# Fitting a minibinder to a cyclin-like domain

The target is a cyclin-like domain-containing protein, and the sequence shown may be just one domain of it. Its binding site is a mostly helical surface of aromatic and aliphatic side chains, interspersed with polar ones.

Target sequence: MAGAQEKWYFTKDQLQNSPSRKCGLDADKELAYRQQAANLIQDMGQRLQVSQLCINTAIVYMHRFYAFHSFTQFHRNAIAAAALFLAAKVEEQPRKLEYVIKVAHVCLHRGEGVNALTSEQYQEQI

The binder has 70 residues, and the first of its three helices supplies most of the starting interface.

Starting binder sequence: DNFDDIIDEAIVALILLAMAVEGIDNEDEIREFAESILREYYPDASDDDIEERAERLMERAIDKYFNSLQ

This is the structural model for those sequences.
């Protein structure tokens, strides 16, 4: 039981066949995008005042989505917002979709750095 | 000015997410989910318009889901 399902199998899957890797995204960029989406979900969830349980559920949803789909086809910001909206609904703390989208925009423009997206760039990617 | 498009793309993303993370392939559940969101934002739309739009968004999401797996 223990040996066959362990880290060896998971490591092979990590190395060879993520959908993002198949679409040409290198491993470092995929890791960065996963962290950026998780950070965005955390920031949005705090502003929306949902529980940490809800935030964690949304982060899990995002990671599971990108186990099946590539970051090059589905922008991380759109999926982060969707994951939090769905998690909030599932955890009985629903927020209006319009408000989730507005909070995502606010979080993406907080601090106004080189990584900030404009409203137009955000809208174009979702 | 493009609010309808933003809502449509958000619903498509939500359907794709639900299919990926919960394994939902029940079209009735997907359709009802899309309809509930559309009724929130378009309370004056007829039931027929809501149902037709939800059907189109569900079909778009299903197409994207299976095309992206290839």
């Amino acid at each position: 039981m223990a040996g066959a399902q362990e880290k060896w199998y998971f490591t092979k899957d990590q190395l060879q066949n993520s959908p993002s890797r198949k679409c040409g995204l290198d491993a470092d960029k995929e890791l960065a995008y996963r962290q950026q989406a998780a950070n965005l979900i955390q920031d949005m969830g705090q502003r929306l005042q949902v529980s940490q349980l809800c935030i964690n559920t949304a982060i899990v949803y995002m990671h599971r989505f990108y186990a099946f789909h590539s970051f090059t086809q589905f922008h991380r910001n759109a999926i982060a917002a969707a994951a939090l909206f769905l998690a909030a609904k599932v955890e009985e703390q629903p927020r209006k979709l319009e408000y989730v989208i507005k909070v995502a925009h606010v979080c993406l423009h907080r601090g106004e750095g080189v990584n900030a997206l404009t409203s137009e760039q955000y809208q174009e990617q979702i | 000015d493009n609010f309808d498009d933003i809502i449509d793309e958000a619903i498509v993303a939500l359907i794709l997410l639900a299919m990926a993370v919960e394994g939902i392939d029940n079209e009735d559940e997907i359709r009802e989910f899309a309809e509930s969101i559309l009724r929130e934002y378009y309370p004056d739309a007829s039931d027929d318009d809501i149902e037709e739009r939800a059907e189109r968004l569900m079909e778009r999401a299903i197409d994207k889901y299976f095309n992206s797996l290839q």

Every structure and outcome here is a computed prediction, unconfirmed by experiment. Each mutant is made from the parent sequence, meaning the best design so far, and is compared with it. Mutations are always in the binder and are carried forward only where stated.

## The amino terminus and the middle of helix 1

Asn2, in the binder's opening loop, grazes target Gln123. Would the binder bind better or worse after Asn2Ser?

Result: Neither; predicted binding is similar. Ser2 has no steady partner, and binder Tyr41 loses its hydrogen bond to the backbone of target Leu97. Neither interaction appears essential.

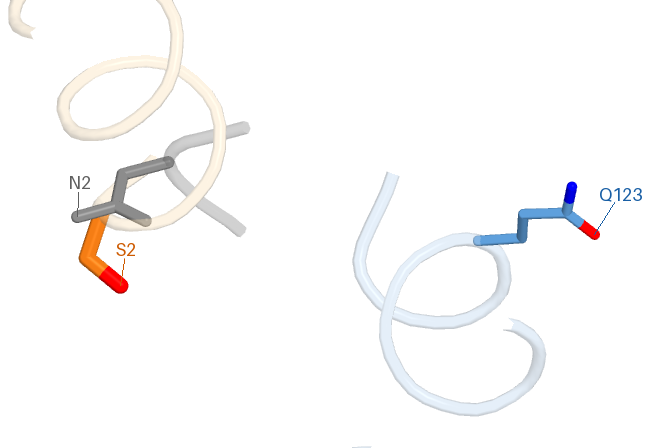
Asn2Ser beside target Gln123, with the old side chain gray, the new one orange and the target blue. These views use one predicted model apiece and draw its polar contacts as dashes; a bond that most other predictions lack is treated as absent in the text.

Ala13, in helix 1, lightly touches target Ile79 and Ala82. Where does the Ala13Ser mutant stand relative to the parent sequence?

Result: Far ahead in predicted binding, and it becomes the parent sequence. Ser13 brushes the same residues plus target Ala78, while binder Tyr41 loses its packing and hydrogen bond with target Leu97. Serine adds a small hydroxyl that may improve the local fit, but these light contacts do not explain so large a gain.

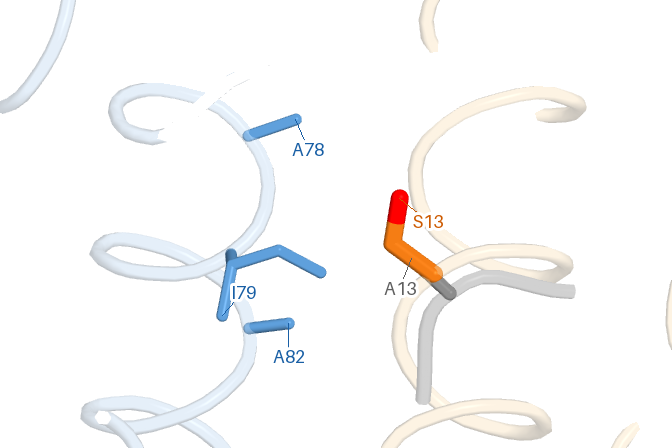
Ala13Ser with target Ala78, Ile79 and Ala82.

## Helix 2 and the start of helix 1

Glu40, in helix 2, just reaches target Lys96. Does Glu40Asp leave affinity intact?

Result: Yes, predicted affinity is intact. Asp40 grazes target Lys89 instead, and binder Phe33 settles against target Leu86. The shorter side chain keeps a negative charge near a lysine, which may be why little changes.

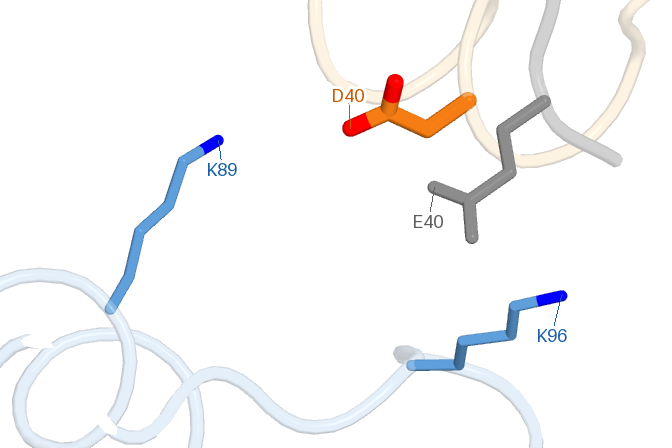
Glu40Asp with target Lys89 and Lys96.

Asp5 makes a glancing contact with target Gln123. How does Asp5Asn alter recognition of the target?

Result: Predicted recognition is essentially unchanged. Asn5 has no lasting contact, suggesting that the charge here matters little. Binder Asn2 meets target Ser119 and binder Tyr41 regains its hold on target Leu97, while binder Ile6 leaves target Tyr122.

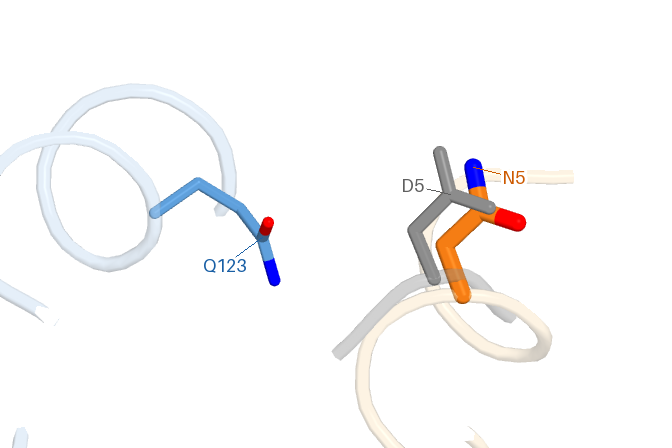
Asp5Asn beside target Gln123.

Ile6 rests against target Ile101, Ser119, Tyr122 and Gln123. Would binding be better or worse after Ile6Leu?

Result: Neither; it is expected to be similar. Leu6 keeps these partners except Ile101, and binder Tyr41 recovers its contacts with target Leu97. The patch seems to accept either branching pattern in a hydrophobic side chain of this size.

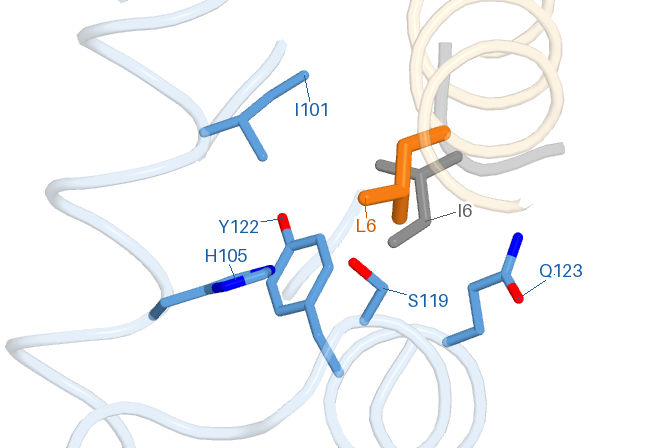
Ile6Leu with target Ile101, Ser119, Tyr122 and Gln123.

## Along helix 1 and its opening loop

Leu17 sits among target Tyr61, Phe65, Ala82, Ala83 and Leu86. Where does Leu17Trp place the binder relative to the parent sequence?

Result: Far behind in predicted binding. The mutant cannot be placed reliably on the target, so its contacts are unknown. Tryptophan's rigid double ring is probably too bulky for this hydrophobic pocket.

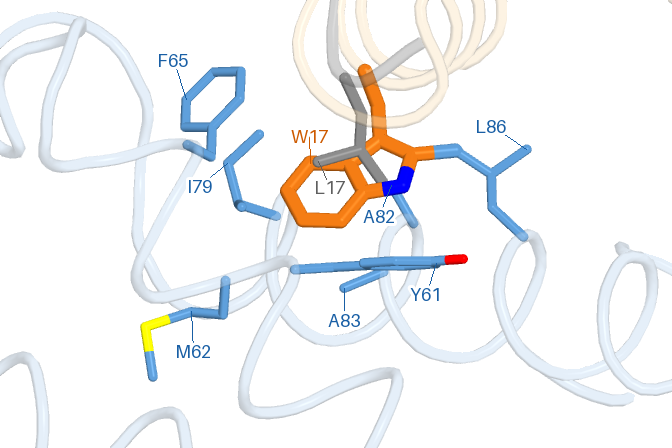
Leu17Trp with target Tyr61, Phe65, Ala82, Ala83 and Leu86.

Asn2 now skims target Ser119, Glu120 and Gln123. Is affinity preserved after Asn2His?

Result: Yes, computed affinity holds. His2 only brushes target Ser119. With serine and histidine both tolerated, this loop position appears to contribute little.

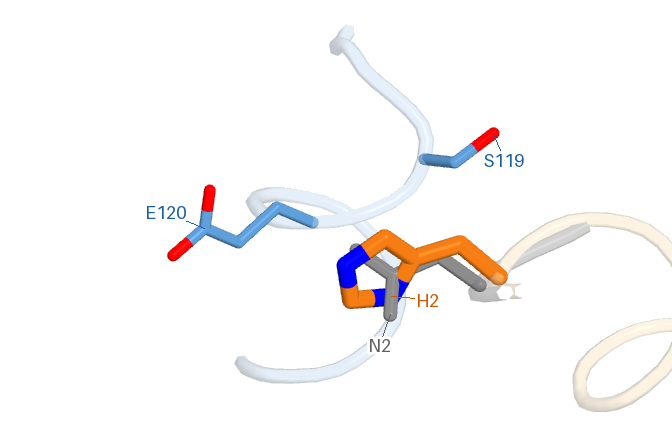
Asn2His near target Ser119 and Glu120.

Leu17 still lies against target Tyr61, Phe65, Ala82, Ala83 and Leu86. What does Leu17Val do to recognition?

Result: Predicted recognition improves, and the mutation joins the parent sequence. Val17 nestles against target Ile79 and Ala83. Binder Tyr41 again leans on target Leu97 and hydrogen-bonds to the backbone there and at target Glu98, while binder Ile6 loses target Tyr122. Valine stays hydrophobic but is shorter, which may let the helix seat more comfortably despite its reduced reach.

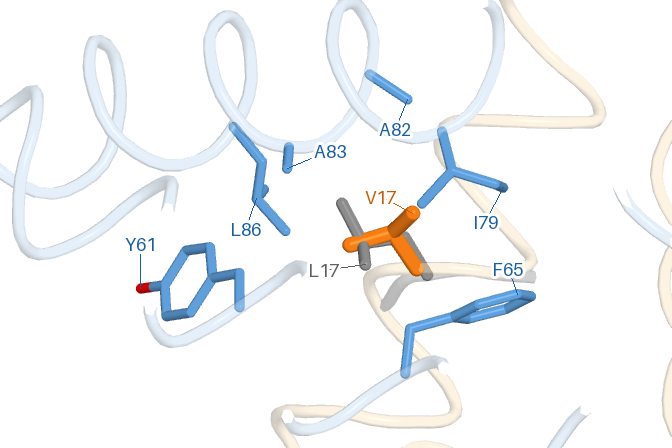
Leu17Val with target Tyr61, Phe65, Ile79, Ala82, Ala83 and Leu86.

## Where helix 2 meets the target

Tyr41 lies against target Leu97 and Glu98 and hydrogen-bonds to the backbone of both. Would the binder bind better or worse after Tyr41Val?

Result: Better, by prediction, and the mutation is carried forward. Val41 contacts only target Glu98, without the hydrogen bonds. Binder Phe3, Ile6 and Ser68 gain packing against target Glu98, Tyr122 and His69, respectively. Removing the large ring may allow a closer fit elsewhere that outweighs the lost bonds.

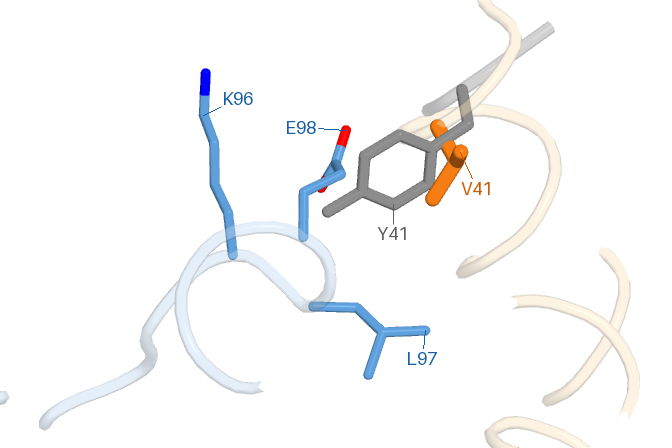
Tyr41Val with target Lys96, Leu97 and Glu98.

In this parent sequence, Glu40 faintly touches target Glu98. Where does Glu40Asp stand in this setting?

Result: Level with the parent sequence in modelled binding. Asp40 forms a salt bridge with target Lys96, but binder Val21 and Val41 lose their packing against target Arg64 and Glu98, respectively. The changes may cancel, or the charge pair may be worth little in competition with water.

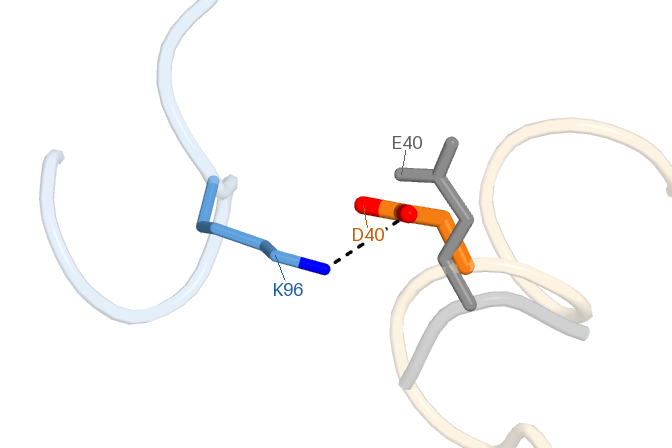
Glu40Asp beside target Lys96.

## The target's aromatic patch and the binder's amino terminus

Ala20, in helix 1, rests on target Phe65. Does Ala20Gln leave affinity intact?

Result: Yes, predicted affinity is about the same. Gln20 spans target Phe65, Phe68 and His69 and hydrogen-bonds to the histidine. The cost of ordering a flexible polar side chain and stripping away its water may offset the added contacts.

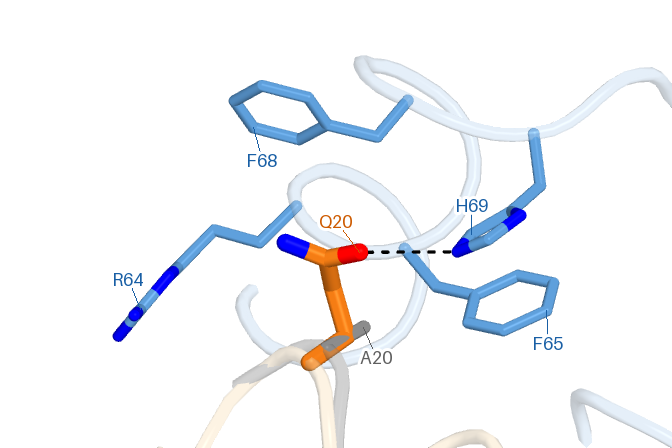
Ala20Gln with target Arg64, Phe65, Phe68 and His69.

Asp1 has no stable contact with the target. How does the charge reversal Asp1Lys alter recognition?

Result: Computed recognition stays much as it is. Lys1 grazes target Gln123, binder Ala10 gains target Ile101, and binder Ile6 loses target Ser119 and Tyr122. The chain's tip is probably too loosely engaged for its charge to matter.

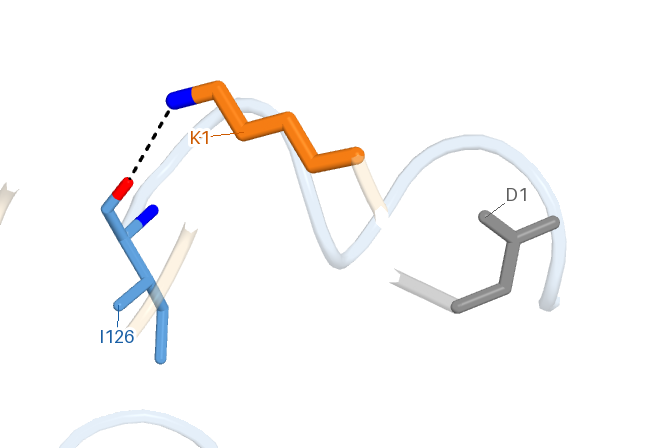
Asp1Lys with target Ile126, the old binder overlaid on the new pose.

Leu16 lies against target Phe65 and Phe74. Would Leu16Ile make binding stronger or weaker?

Result: Neither, according to the prediction. Ile16 meets both rings, so similar hydrophobic bulk seems to serve equally well. Binder Val17 gains target Phe65, while binder Ser68 loses its packing with target His69 and its hydrogen bond to target Gln73.

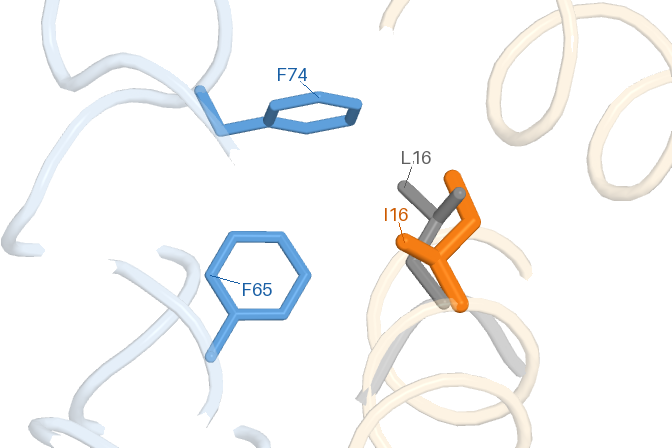
Leu16Ile with target Phe65 and Phe74.

Phe3, at the start of helix 1, leans on target Glu98. How does Phe3Ser compare with the parent sequence?

Result: The two are level in predicted binding. Ser3 has no steady partner, while binder Ala10 and Ala20 pick up target Ile101 and Phe68, respectively. A phenyl ring cannot complement glutamate's charge, so its contact may be easy to spare.

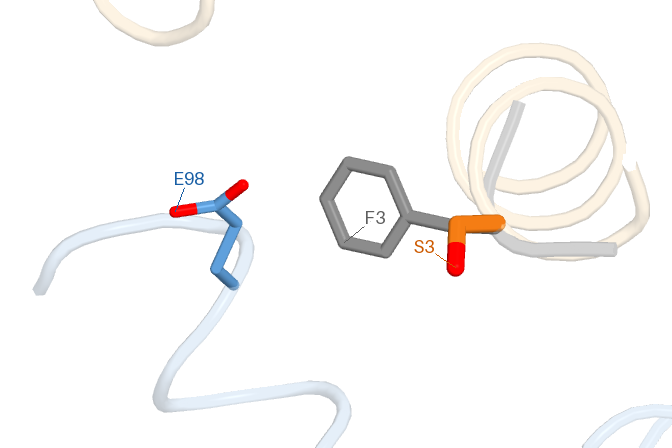
Phe3Ser beside target Glu98.

## The hydrophobic face of helix 1

Val17 now sits against target Ile79. Does affinity hold after Val17Tyr?

Result: No, predicted affinity drops sharply, and no trustworthy bound arrangement emerges. Tyrosine and tryptophan both fare badly here, while valine outdoes leucine. Together they suggest a pocket with little spare room.

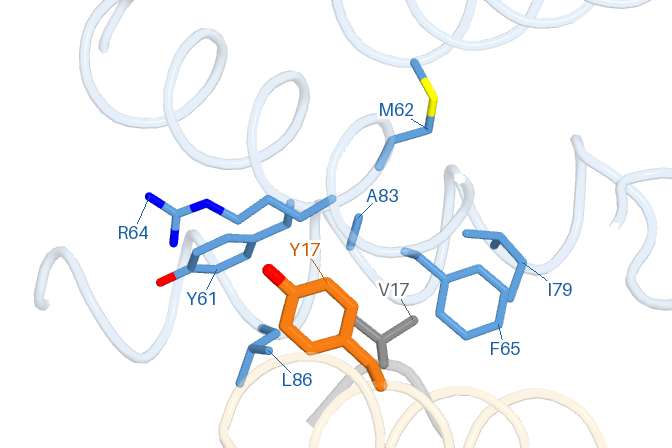
Val17Tyr with target Tyr61, Phe65, Ile79, Ala83 and Leu86.

Leu14 is tucked against target Ala82, Phe85 and Leu97. How does Leu14Arg affect recognition?

Result: Predicted recognition worsens. Arg14 contacts target Phe85 and Leu86. Binder Ala10 and Val17 gain target Ile101 and Ala82, respectively, but binder Ser68 loses its packing with target His69 and its hydrogen bond to target Gln73. The likely cost is placing a charge on a nonpolar patch that leucine suits.

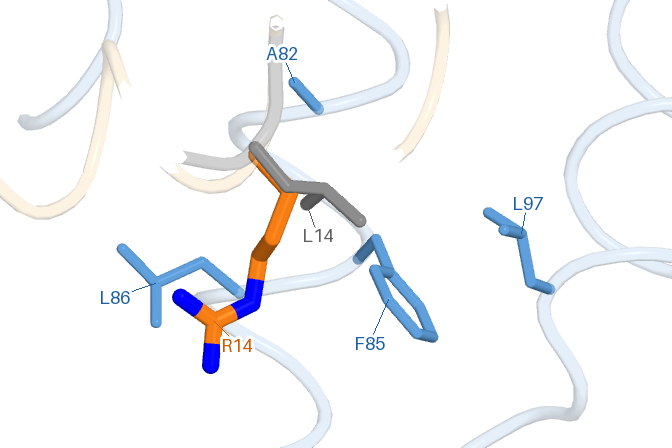
Leu14Arg with target Ala82, Phe85, Leu86 and Leu97.

Ala20 offers a small methyl side chain and contacts target Phe65. Would the binder bind better or worse after Ala20Leu?

Result: Neither; modelled binding is similar. Leu20 covers target Phe65 and Phe68, and binder Val17 also reaches that Phe65. Binder Val21, Val41 and Ser68 lose packing against target Arg64, Glu98 and His69, respectively. As with glutamine, there seems to be room for a longer side chain but no net reward.

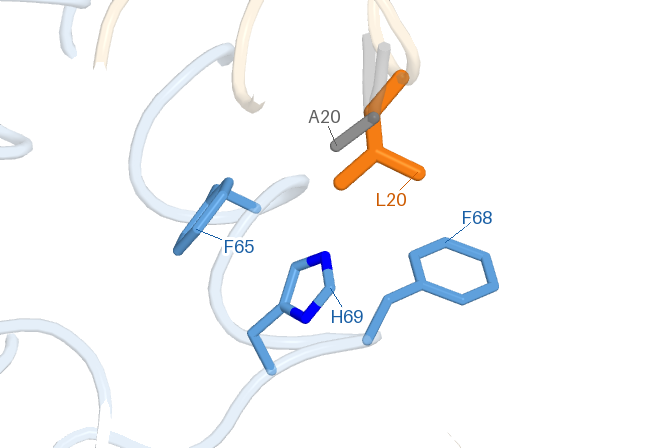
Ala20Leu with target Phe65, Phe68 and His69.

Leu16 still touches target Phe65 and Phe74. Where does Leu16Phe stand against the parent sequence?

Result: Level with it in predicted binding. Phe16 keeps both aromatic partners. Binder Lys64 gains a hydrogen bond to the backbone of target Gln73, while binder Ser68 loses its bond and packing with target His69. Position 16 appears to accept varied hydrophobic shapes.

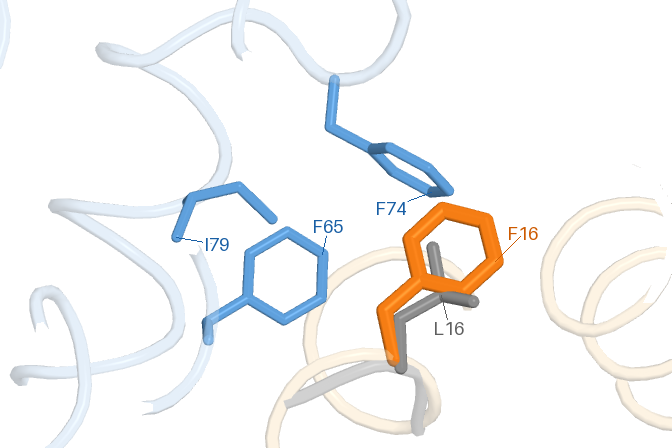
Leu16Phe with target Phe65 and Phe74.

With valines at binder positions 17 and 41, Ile6 contacts target Ile101, Ser119, Tyr122 and Gln123. Does Ile6Leu leave affinity intact in this background?

Result: Yes, expected affinity is intact. Leu6 again gives up only target Ile101, which binder Ala10 now meets, perhaps in compensation. Binder Val41 loses its packing against target Glu98.

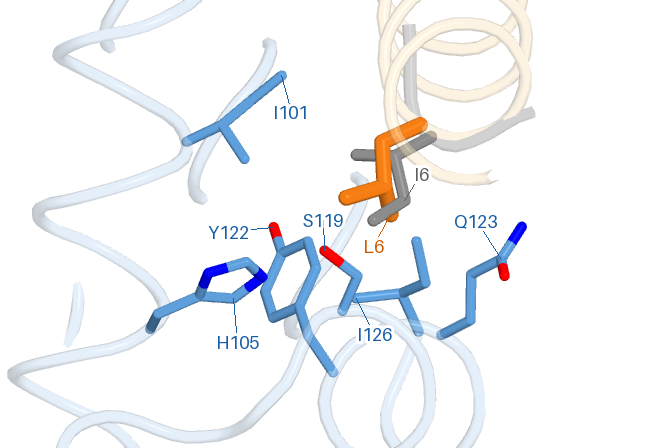
Ile6Leu with target Ile101, Ser119, Tyr122 and Gln123.

## The interface as a whole

The best design carries Ala13Ser, Leu17Val and Tyr41Val, and it is predicted to bind far better than the starting binder, with a confidently modelled interface.

Final binder sequence: DNFDDIIDEAIVSLILVAMAVEGIDNEDEIREFAESILREVYPDASDDDIEERAERLMERAIDKYFNSLQ

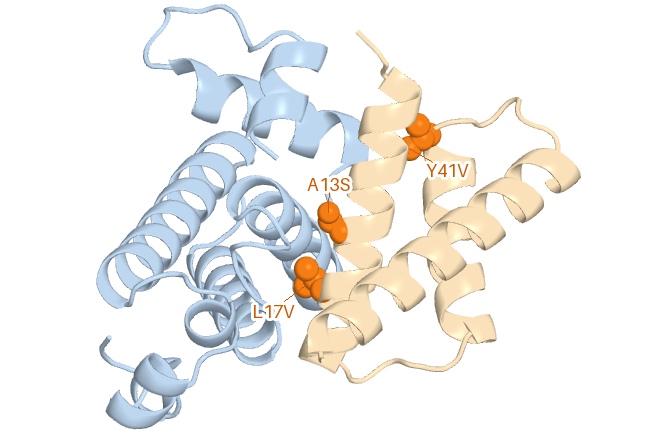
The final complex, with the target pale blue, the binder pale orange and side chains that differ from the start as orange spheres.

The predictions favor a largely hydrophobic face on helix 1. Binder Leu14 covers target Ala82, Phe85 and Leu97, with binder Ile7, Ala10 and Ile37 also gathering around that target leucine. Binder Leu16 and Ala20 meet target Phe65, and binder Val21 lies against target Tyr61 and Arg64. From helix 3, binder Lys64, Tyr65, Ser68 and Leu69 engage the target stretch from Phe68 to Phe74, although no mutant tests them directly.

Compact side chains are favored at three binder positions: serine at 13, near target Ala78, Ile79 and Ala82; valine at 17, against target Ile79; and valine at 41, against target Glu98. Position 6 accepts isoleucine or leucine, position 16 accepts those or phenylalanine, and alanine is enough at 20.

The predictions argue against large aromatic rings at binder position 17 and arginine at 14. The changes tried at positions 1, 2, 3 and 5 make little difference, and neither an added hydrogen bond at 20 nor a salt bridge at 40 improves predicted binding. This target appears to reward side chains of a fitting size more than extra contacts.